Interviewer: How does a small protein grip a site that mixes exposed hydrophobic side chains with polar groups and a proline-rich tail? The target is ketohydroxyglutarate aldolase from Cyanophyceae, and the binder is an 86-residue minibinder.

Target sequence: MAKVNLTVSVADSHLDRILDVAEGLRAAGLQVQQIMDAIGVIIGTCEAEQVGALSQVAGVAHIEKAQGFQLQPPDSPIQ

Starting binder: SNGERRKIIVDLKELREASPILYRKSRKFLDRLKKELIKKGIIRGEEAELGPNYFWVTVSEDDFERVLNTLIRALGYIAAVTIRVQ

Modelled complex:
């Protein structure tokens, strides 16, 4: 029951279909937290056992464990 | 207008150390943004620089909010990225 936080890079060939890649990842067990379409990255969590299946989803280039990654809300303009 | 220009600085140093994937994808985005801004005539080539640990751009007051918001939408969720304005 161990959850892992993942950063998933989307292959250049699928950047224009990043929502389709996200749906494939959800079907393979990823809880999608953020889709960063401008940079081609999907952030999420899954059970540790499911990571192998995620790497085989069409449009996935690389996956890394998100040890140092933190999301922050960009809700205010910078002065 | 060609009056005042504002500078936006994106600090990538912490991101480079924390996440190779986010770092590389952020740099690819910043390279594309620089090229697009030049193509649209919003900046000249010497008005932006993408280095290993940073990106900066200077833009006219008329374009400042749009360019800043583009950077925030793309990179603002990443805690290891700092966006500063001058």
């Amino acid at each position: 029951m161990a959850k892992v936080n993942l950063t998933v890079s989307v292959a250049d060939s699928h950047l224009d279909r990043i929502l389709d890649v996200a749906e494939g990842l959800r079907a393979a067990g990823l809880q999608v937290q953020q889709i960063m379409d401008a940079i081609g990255v999907i952030i999420g969590t899954c059970e540790a056992e499911q990571v192998g299946a995620l790497s085989q989803v069409a449009g996935v280039a690389h996956i890394e464990k998100a040890q140092g990654f933190q999301l922050q809300p960009p809700d205010s303009p910078i002065q | 207008s060609n009056g005042e220009r504002r500078k936006i600085i994106v600090d990538l140093k912490e991101l480079r150390e924390a996440s190779p994937i986010l770092y590389r994808k952020s740099r690819k985005f910043l390279d594309r943004l620089k090229k697009e801004l030049i193509k649209k005539g919003i900046i000249r080539g010497e008005e932006a620089e993408l280095g290993p640990n940073y990106f900066w751009v200077t833009v006219s007051e008329d374009d400042f909010e749009r360019v800043l918001n583009t950077l925030i939408r793309a990179l603002g969720y990443i805690a290891a990225v700092t966006i500063r304005v001058q």

Designer: It has to cover the greasy surface while giving partners to the polar groups it buries. At the start, binder helix 2 lies against the target's strands and its loop at Ala38 and Ile39, while a binder loop follows the target's tail around Gln72. All structures and binding changes here come from computational prediction, with nothing measured in a lab. Each candidate is compared with the best design so far, the template.

Interviewer: What do G76I and Y77F do in that binder loop?

Designer: Predicted binding is about unchanged, so the template stays. Ile76 trades glycine's backbone hydrogen bond to target Gln72 for contact with target Pro74. Phe77 keeps tyrosine's contacts, suggesting that they don't need the hydroxyl.

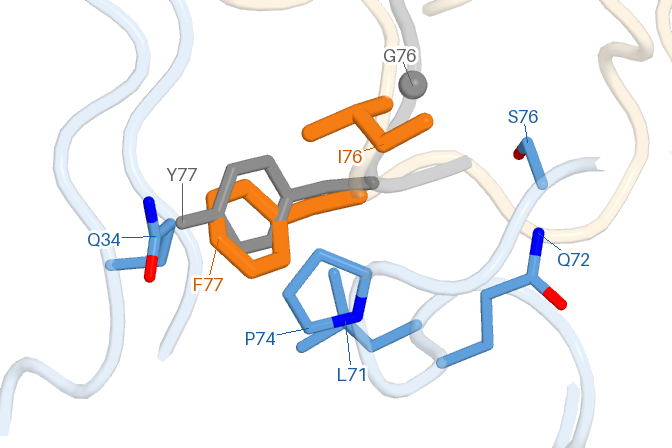
G76I and Y77F near target Gln34, Gln72 and Pro74, with old side chains gray, new ones orange and target residues blue. Here and below, any dashes link polar atoms that lie close in one sampled model; only those that persist from model to model count as bonds in the text.

Interviewer: And F29M in helix 2, with L68E in helix 3?

Designer: Predicted binding is weaker. Met29 still meets target Ala38 and Ile39, as phenylalanine does, while Glu68 loses leucine's faint contact with target Ile78. Either substitution could be responsible.

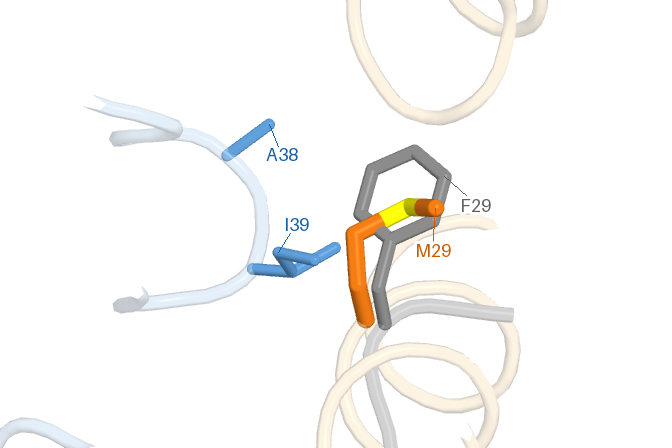
F29M beside target Ala38 and Ile39.

Interviewer: What about R32M, further along helix 2?

Designer: It is predicted to be harmless, but isn't adopted. Arginine's hydrogen bond to the backbone of target Ala38 disappears, perhaps offset by new contacts along the target's tail.

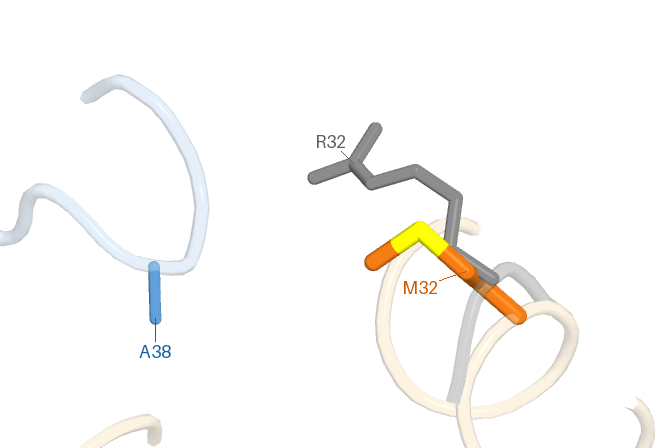
R32M beside target Ala38.

Interviewer: How does I21D fare in the same helix?

Designer: Predicted binding is far weaker. Ile21 rests against target Thr7, Ser9, His62, Ile63 and Glu64; with aspartate, the binder cannot be placed reliably. Burying a charge on those strands is probably costly.

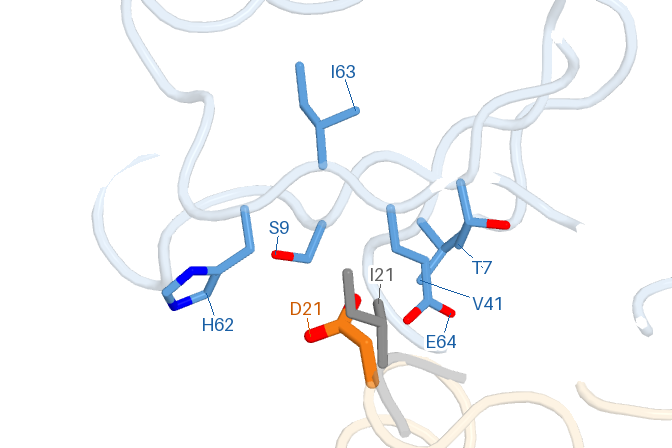
I21D laid onto the template's pose, near target Thr7, Ser9 and His62.

Interviewer: And its neighbor, with L22K?

Designer: That is expected to reduce affinity sharply. Leucine covers target Thr7, Val41 and Phe69, a largely nonpolar patch that presumably suits a charged amine poorly. No dependable complex emerges.

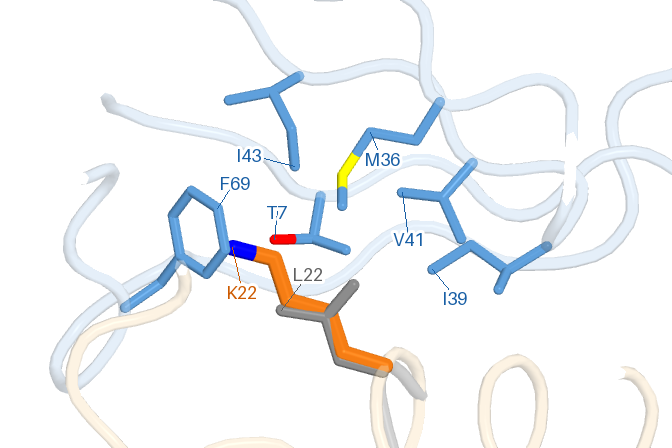
L22K laid onto the template's pose, near target Thr7, Val41 and Phe69.

Interviewer: Suppose K25F in helix 2 comes with I83V in strand 4?

Designer: The candidate is far inferior by the score, and its placement is uncertain. Lys25 lies against target Ser9, Ile39 and Val41 and donates a hydrogen bond to the Val10 backbone, which a phenyl ring cannot do. Ile83 only grazes target Ile78, but its substitution may also matter.

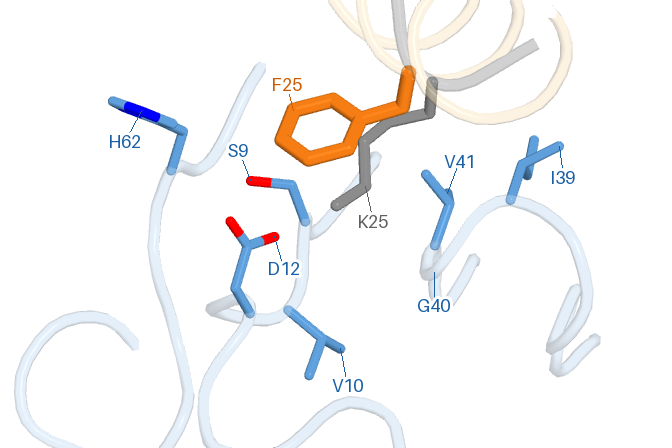
K25F near target Ser9, Val10, Ile39 and Val41.

Interviewer: What does I21Y do?

Designer: It is predicted to bind much more weakly, with no convincing arrangement on the target. Since aspartate and tyrosine both fare badly, the spot beside target Thr7 and His62 seems to favor a compact hydrophobic side chain.

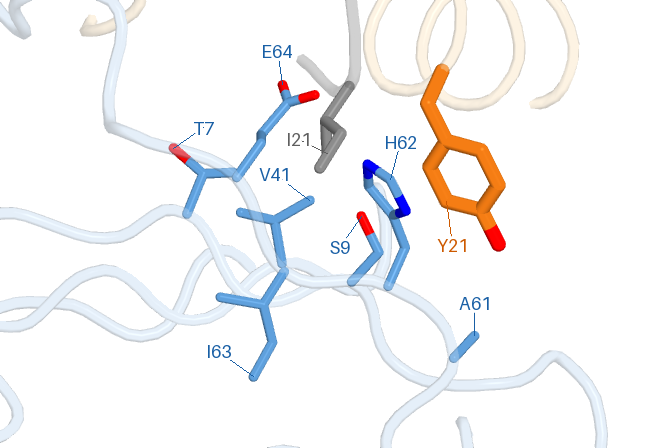
I21Y near target Thr7, His62 and Glu64.

Interviewer: What about K25S together with Y77R?

Designer: Predicted binding is stronger, and this becomes the template. Ser25 keeps only the contact with target Ile39. Arg77 retains tyrosine's backbone pairing with target Gln72 and contact with Pro74, adding hydrogen bonds to target Gln34 and the Gln72 backbone. Those bonds may outweigh the losses, though neither substitution is isolated.

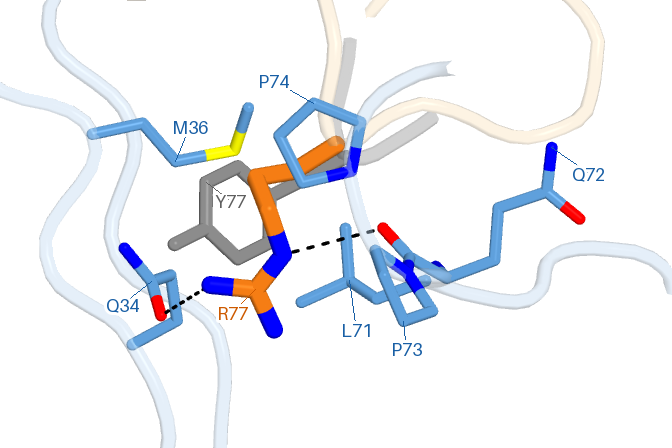
Y77R near target Gln34, Gln72 and Pro74.

Interviewer: How does F29I compare with that template?

Designer: It is predicted to be very harmful, leaving the binding mode unresolved. The flat ring of Phe29 may cover target Ala38 and Ile39 in a way that shorter, branched isoleucine cannot.

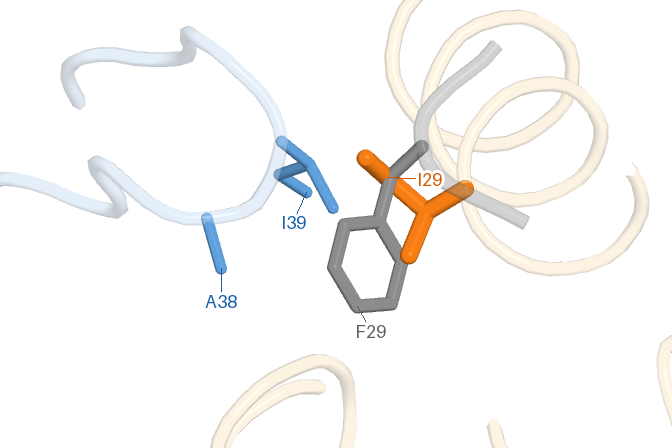
F29I beside target Ala38 and Ile39.

Interviewer: And K28N in helix 2, with A74M in helix 3?

Designer: Predicted binding is much weaker, without a trustworthy complex. Asparagine cannot keep Lys28's salt bridge to target Asp12, and methionine may crowd the spot where Ala74 skims target Met36, Ala38 and Ile39. The effects can't be separated.

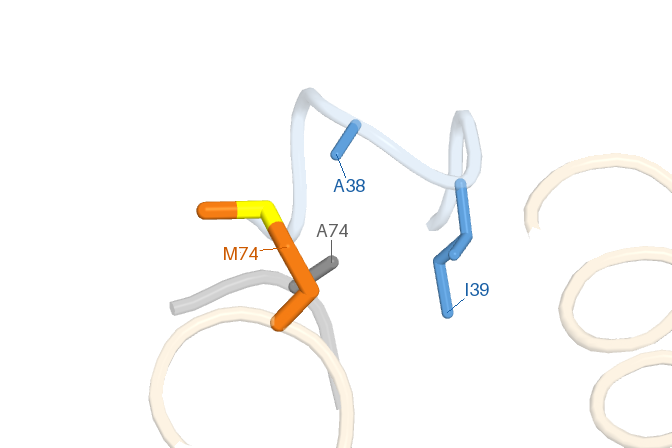
A74M near target Ala38 and Ile39.

Interviewer: What happens with S19K, in the loop before helix 2?

Designer: It is expected to reduce affinity. Serine's hydrogen bond to target Glu64 gives way to one from lysine to the backbone of target Gly68, and binder Ile21 loses some contacts. The short side chain apparently seats this region better.

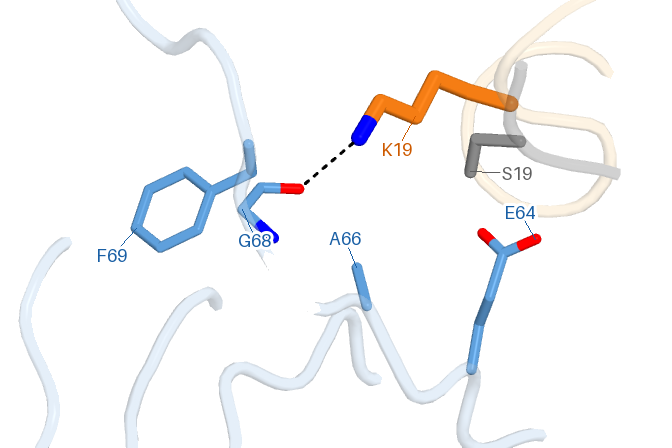
S19K near target Glu64 and Gly68.

Interviewer: And I78F, in the binder's loop after helix 3?

Designer: It is inferior by the score. Isoleucine touches target Met36, and phenylalanine also reaches target Ile39 and Leu71, but binder Ile21 loses its backbone hydrogen bond to target Glu64. More contact need not mean a better fit.

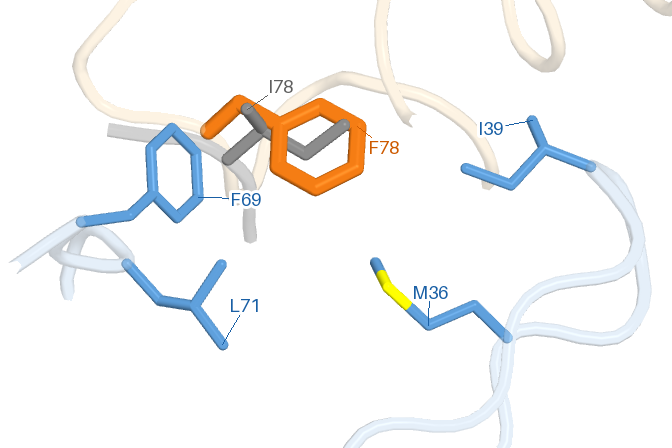
I78F near target Met36, Ile39 and Leu71.

Interviewer: What about L75G in helix 3?

Designer: Predicted binding is far weaker, with no reliable placement. Leu75 only brushes target Ile39, so its target contacts don't explain this. Glycine may destabilize the helix or the binder's core.

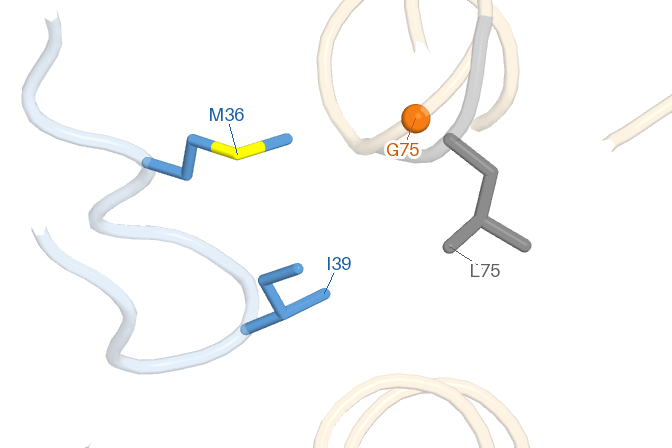
L75G near target Met36 and Ile39.

Interviewer: How does S25R fare?

Designer: It is expected to enhance affinity greatly, and joins the template. Where serine merely touches target Ile39, arginine lies against target Ile39 and Val41 and hydrogen-bonds to the backbones of Val10, Ile39 and Gly40. Its long stem and guanidinium tip seem well matched to a greasy patch edged with carbonyls. Binder Gly76 and Ile78 also gain backbone bonds to target Gln72.

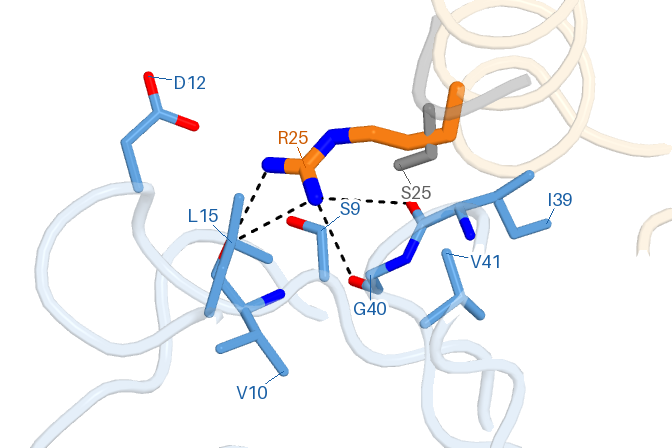
S25R near target Val10, Ile39, Gly40 and Val41.

Interviewer: And P20K, at the start of helix 2?

Designer: It is predicted to be helpful and is carried forward. Proline hardly meets target Glu64, whereas Lys20 bonds to it through its backbone, replacing the bond from binder Ile21. The gain may come from the amide hydrogen that proline lacks, rather than from the charge.

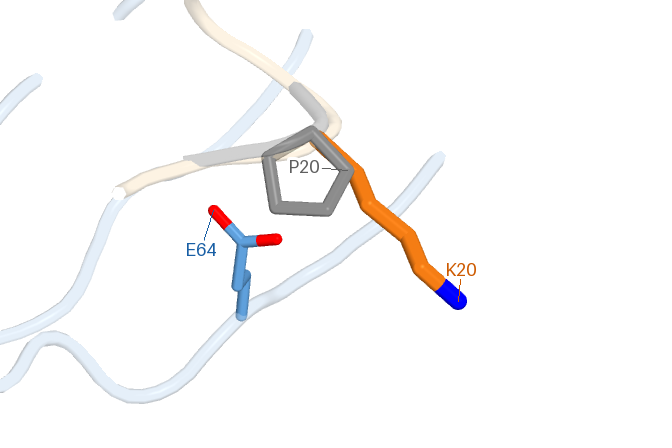
P20K beside target Glu64.

Interviewer: What of S26Y in helix 2, with T82A in strand 4?

Designer: This candidate is predicted to bind more weakly. Tyr26, like serine, scarcely reaches target Ile39, and Ala82 loses threonine's contact with target Gln79. The binder shifts, moving Leu22 from target Thr7 and Ile43 toward Met36. Which substitution causes that is unclear.

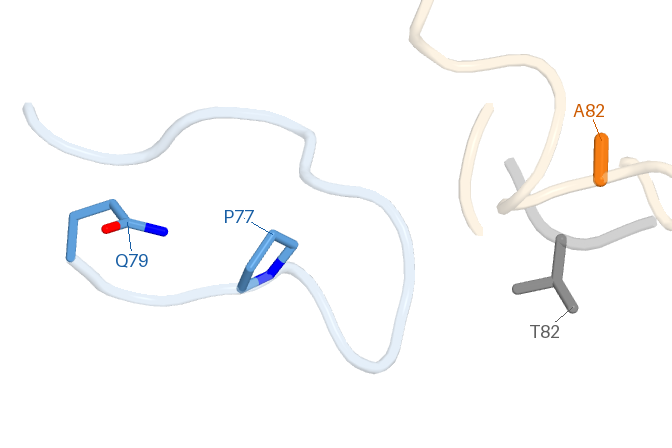
T82A near target Pro77 and Gln79.

Interviewer: And I83L in that strand?

Designer: Predicted binding is much the same, so the template stands. Both residues pair with target Pro77 and Gln79 through the main chain, which probably explains the tolerance.

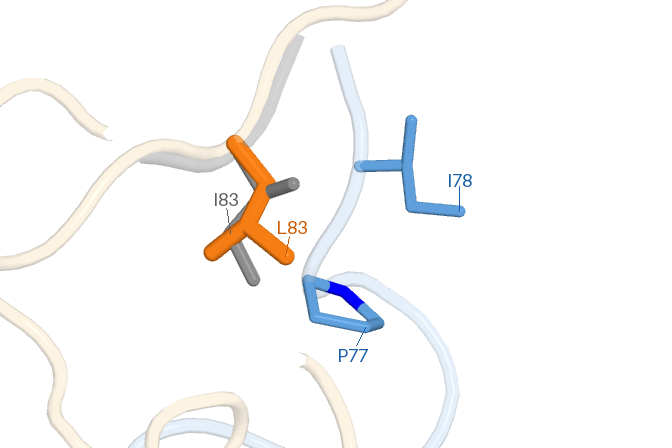
I83L near target Pro77 and Ile78.

Interviewer: What do E17K in helix 1 and E61K in helix 3 do?

Designer: Together they are predicted to be harmless, and aren't kept. Neither position has a consistent target contact with either charge.

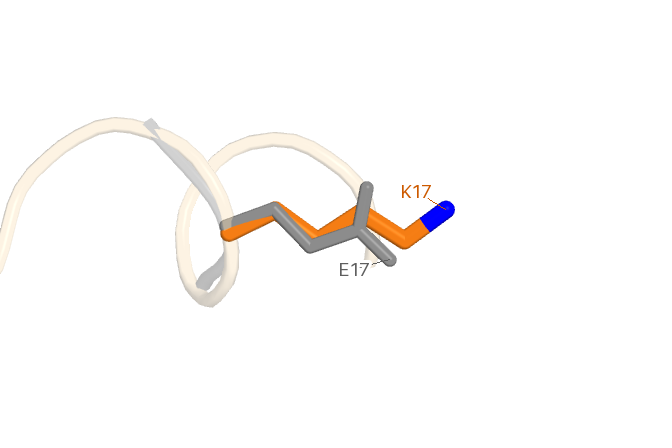
E17K, with no target residue close enough to draw.

Interviewer: And K20R with G76I?

Designer: Predicted binding is weaker. Position 20 loses its backbone bond to target Glu64, though binder Ile21 regains one, and position 76 loses its own to target Gln72. G76I appears earlier in a neutral pair, but on another template, so neither substitution can be singled out.

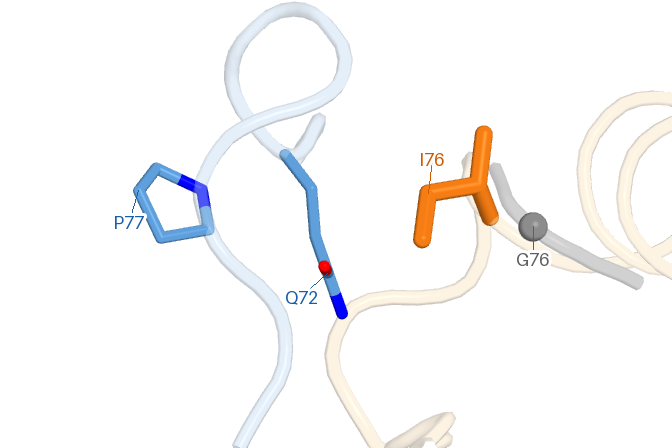
G76I near target Gln72 and Pro77.

Interviewer: Which design comes out best overall?

Designer: The one carrying P20K, K25R and Y77R relative to the start, which is predicted to bind far more tightly than the starting binder.

Final sequence: SNGERRKIIVDLKELREASKILYRRSRKFLDRLKKELIKKGIIRGEEAELGPNYFWVTVSEDDFERVLNTLIRALGRIAAVTIRVQ

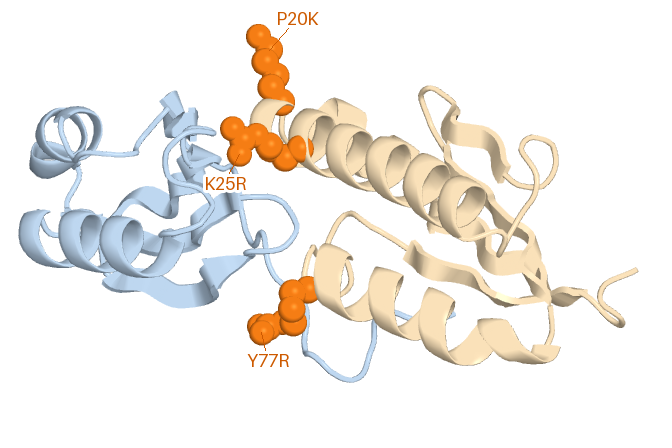
The final complex, with the target pale blue, the binder pale orange and side chains that differ from the start as orange spheres.

Interviewer: So what does this target want from a binder?

Designer: The predictions favor a hydrophobic helix face, with aliphatic Ile21 and Leu22 on the target's strands and aromatic Phe29 over target Ala38 and Ile39. Beside these, they favor arginine at binder position 25 to reach the target's backbone carbonyls, and a small Ser19 followed by a free backbone amide to meet target Glu64. Binder Lys28 pairs with target Asp12, though its contribution isn't isolated.

Along the target's tail, the favored design relies heavily on main-chain hydrogen bonds from binder positions 76 to 79, 81 and 83, with Arg77 also bonding to target Gln34 and binder Ile78 resting on target Met36. The predictions argue against charge in place of binder Ile21 or Leu22, large rings at 21 or 78, isoleucine at 29, lysine at 19 and glycine at 75.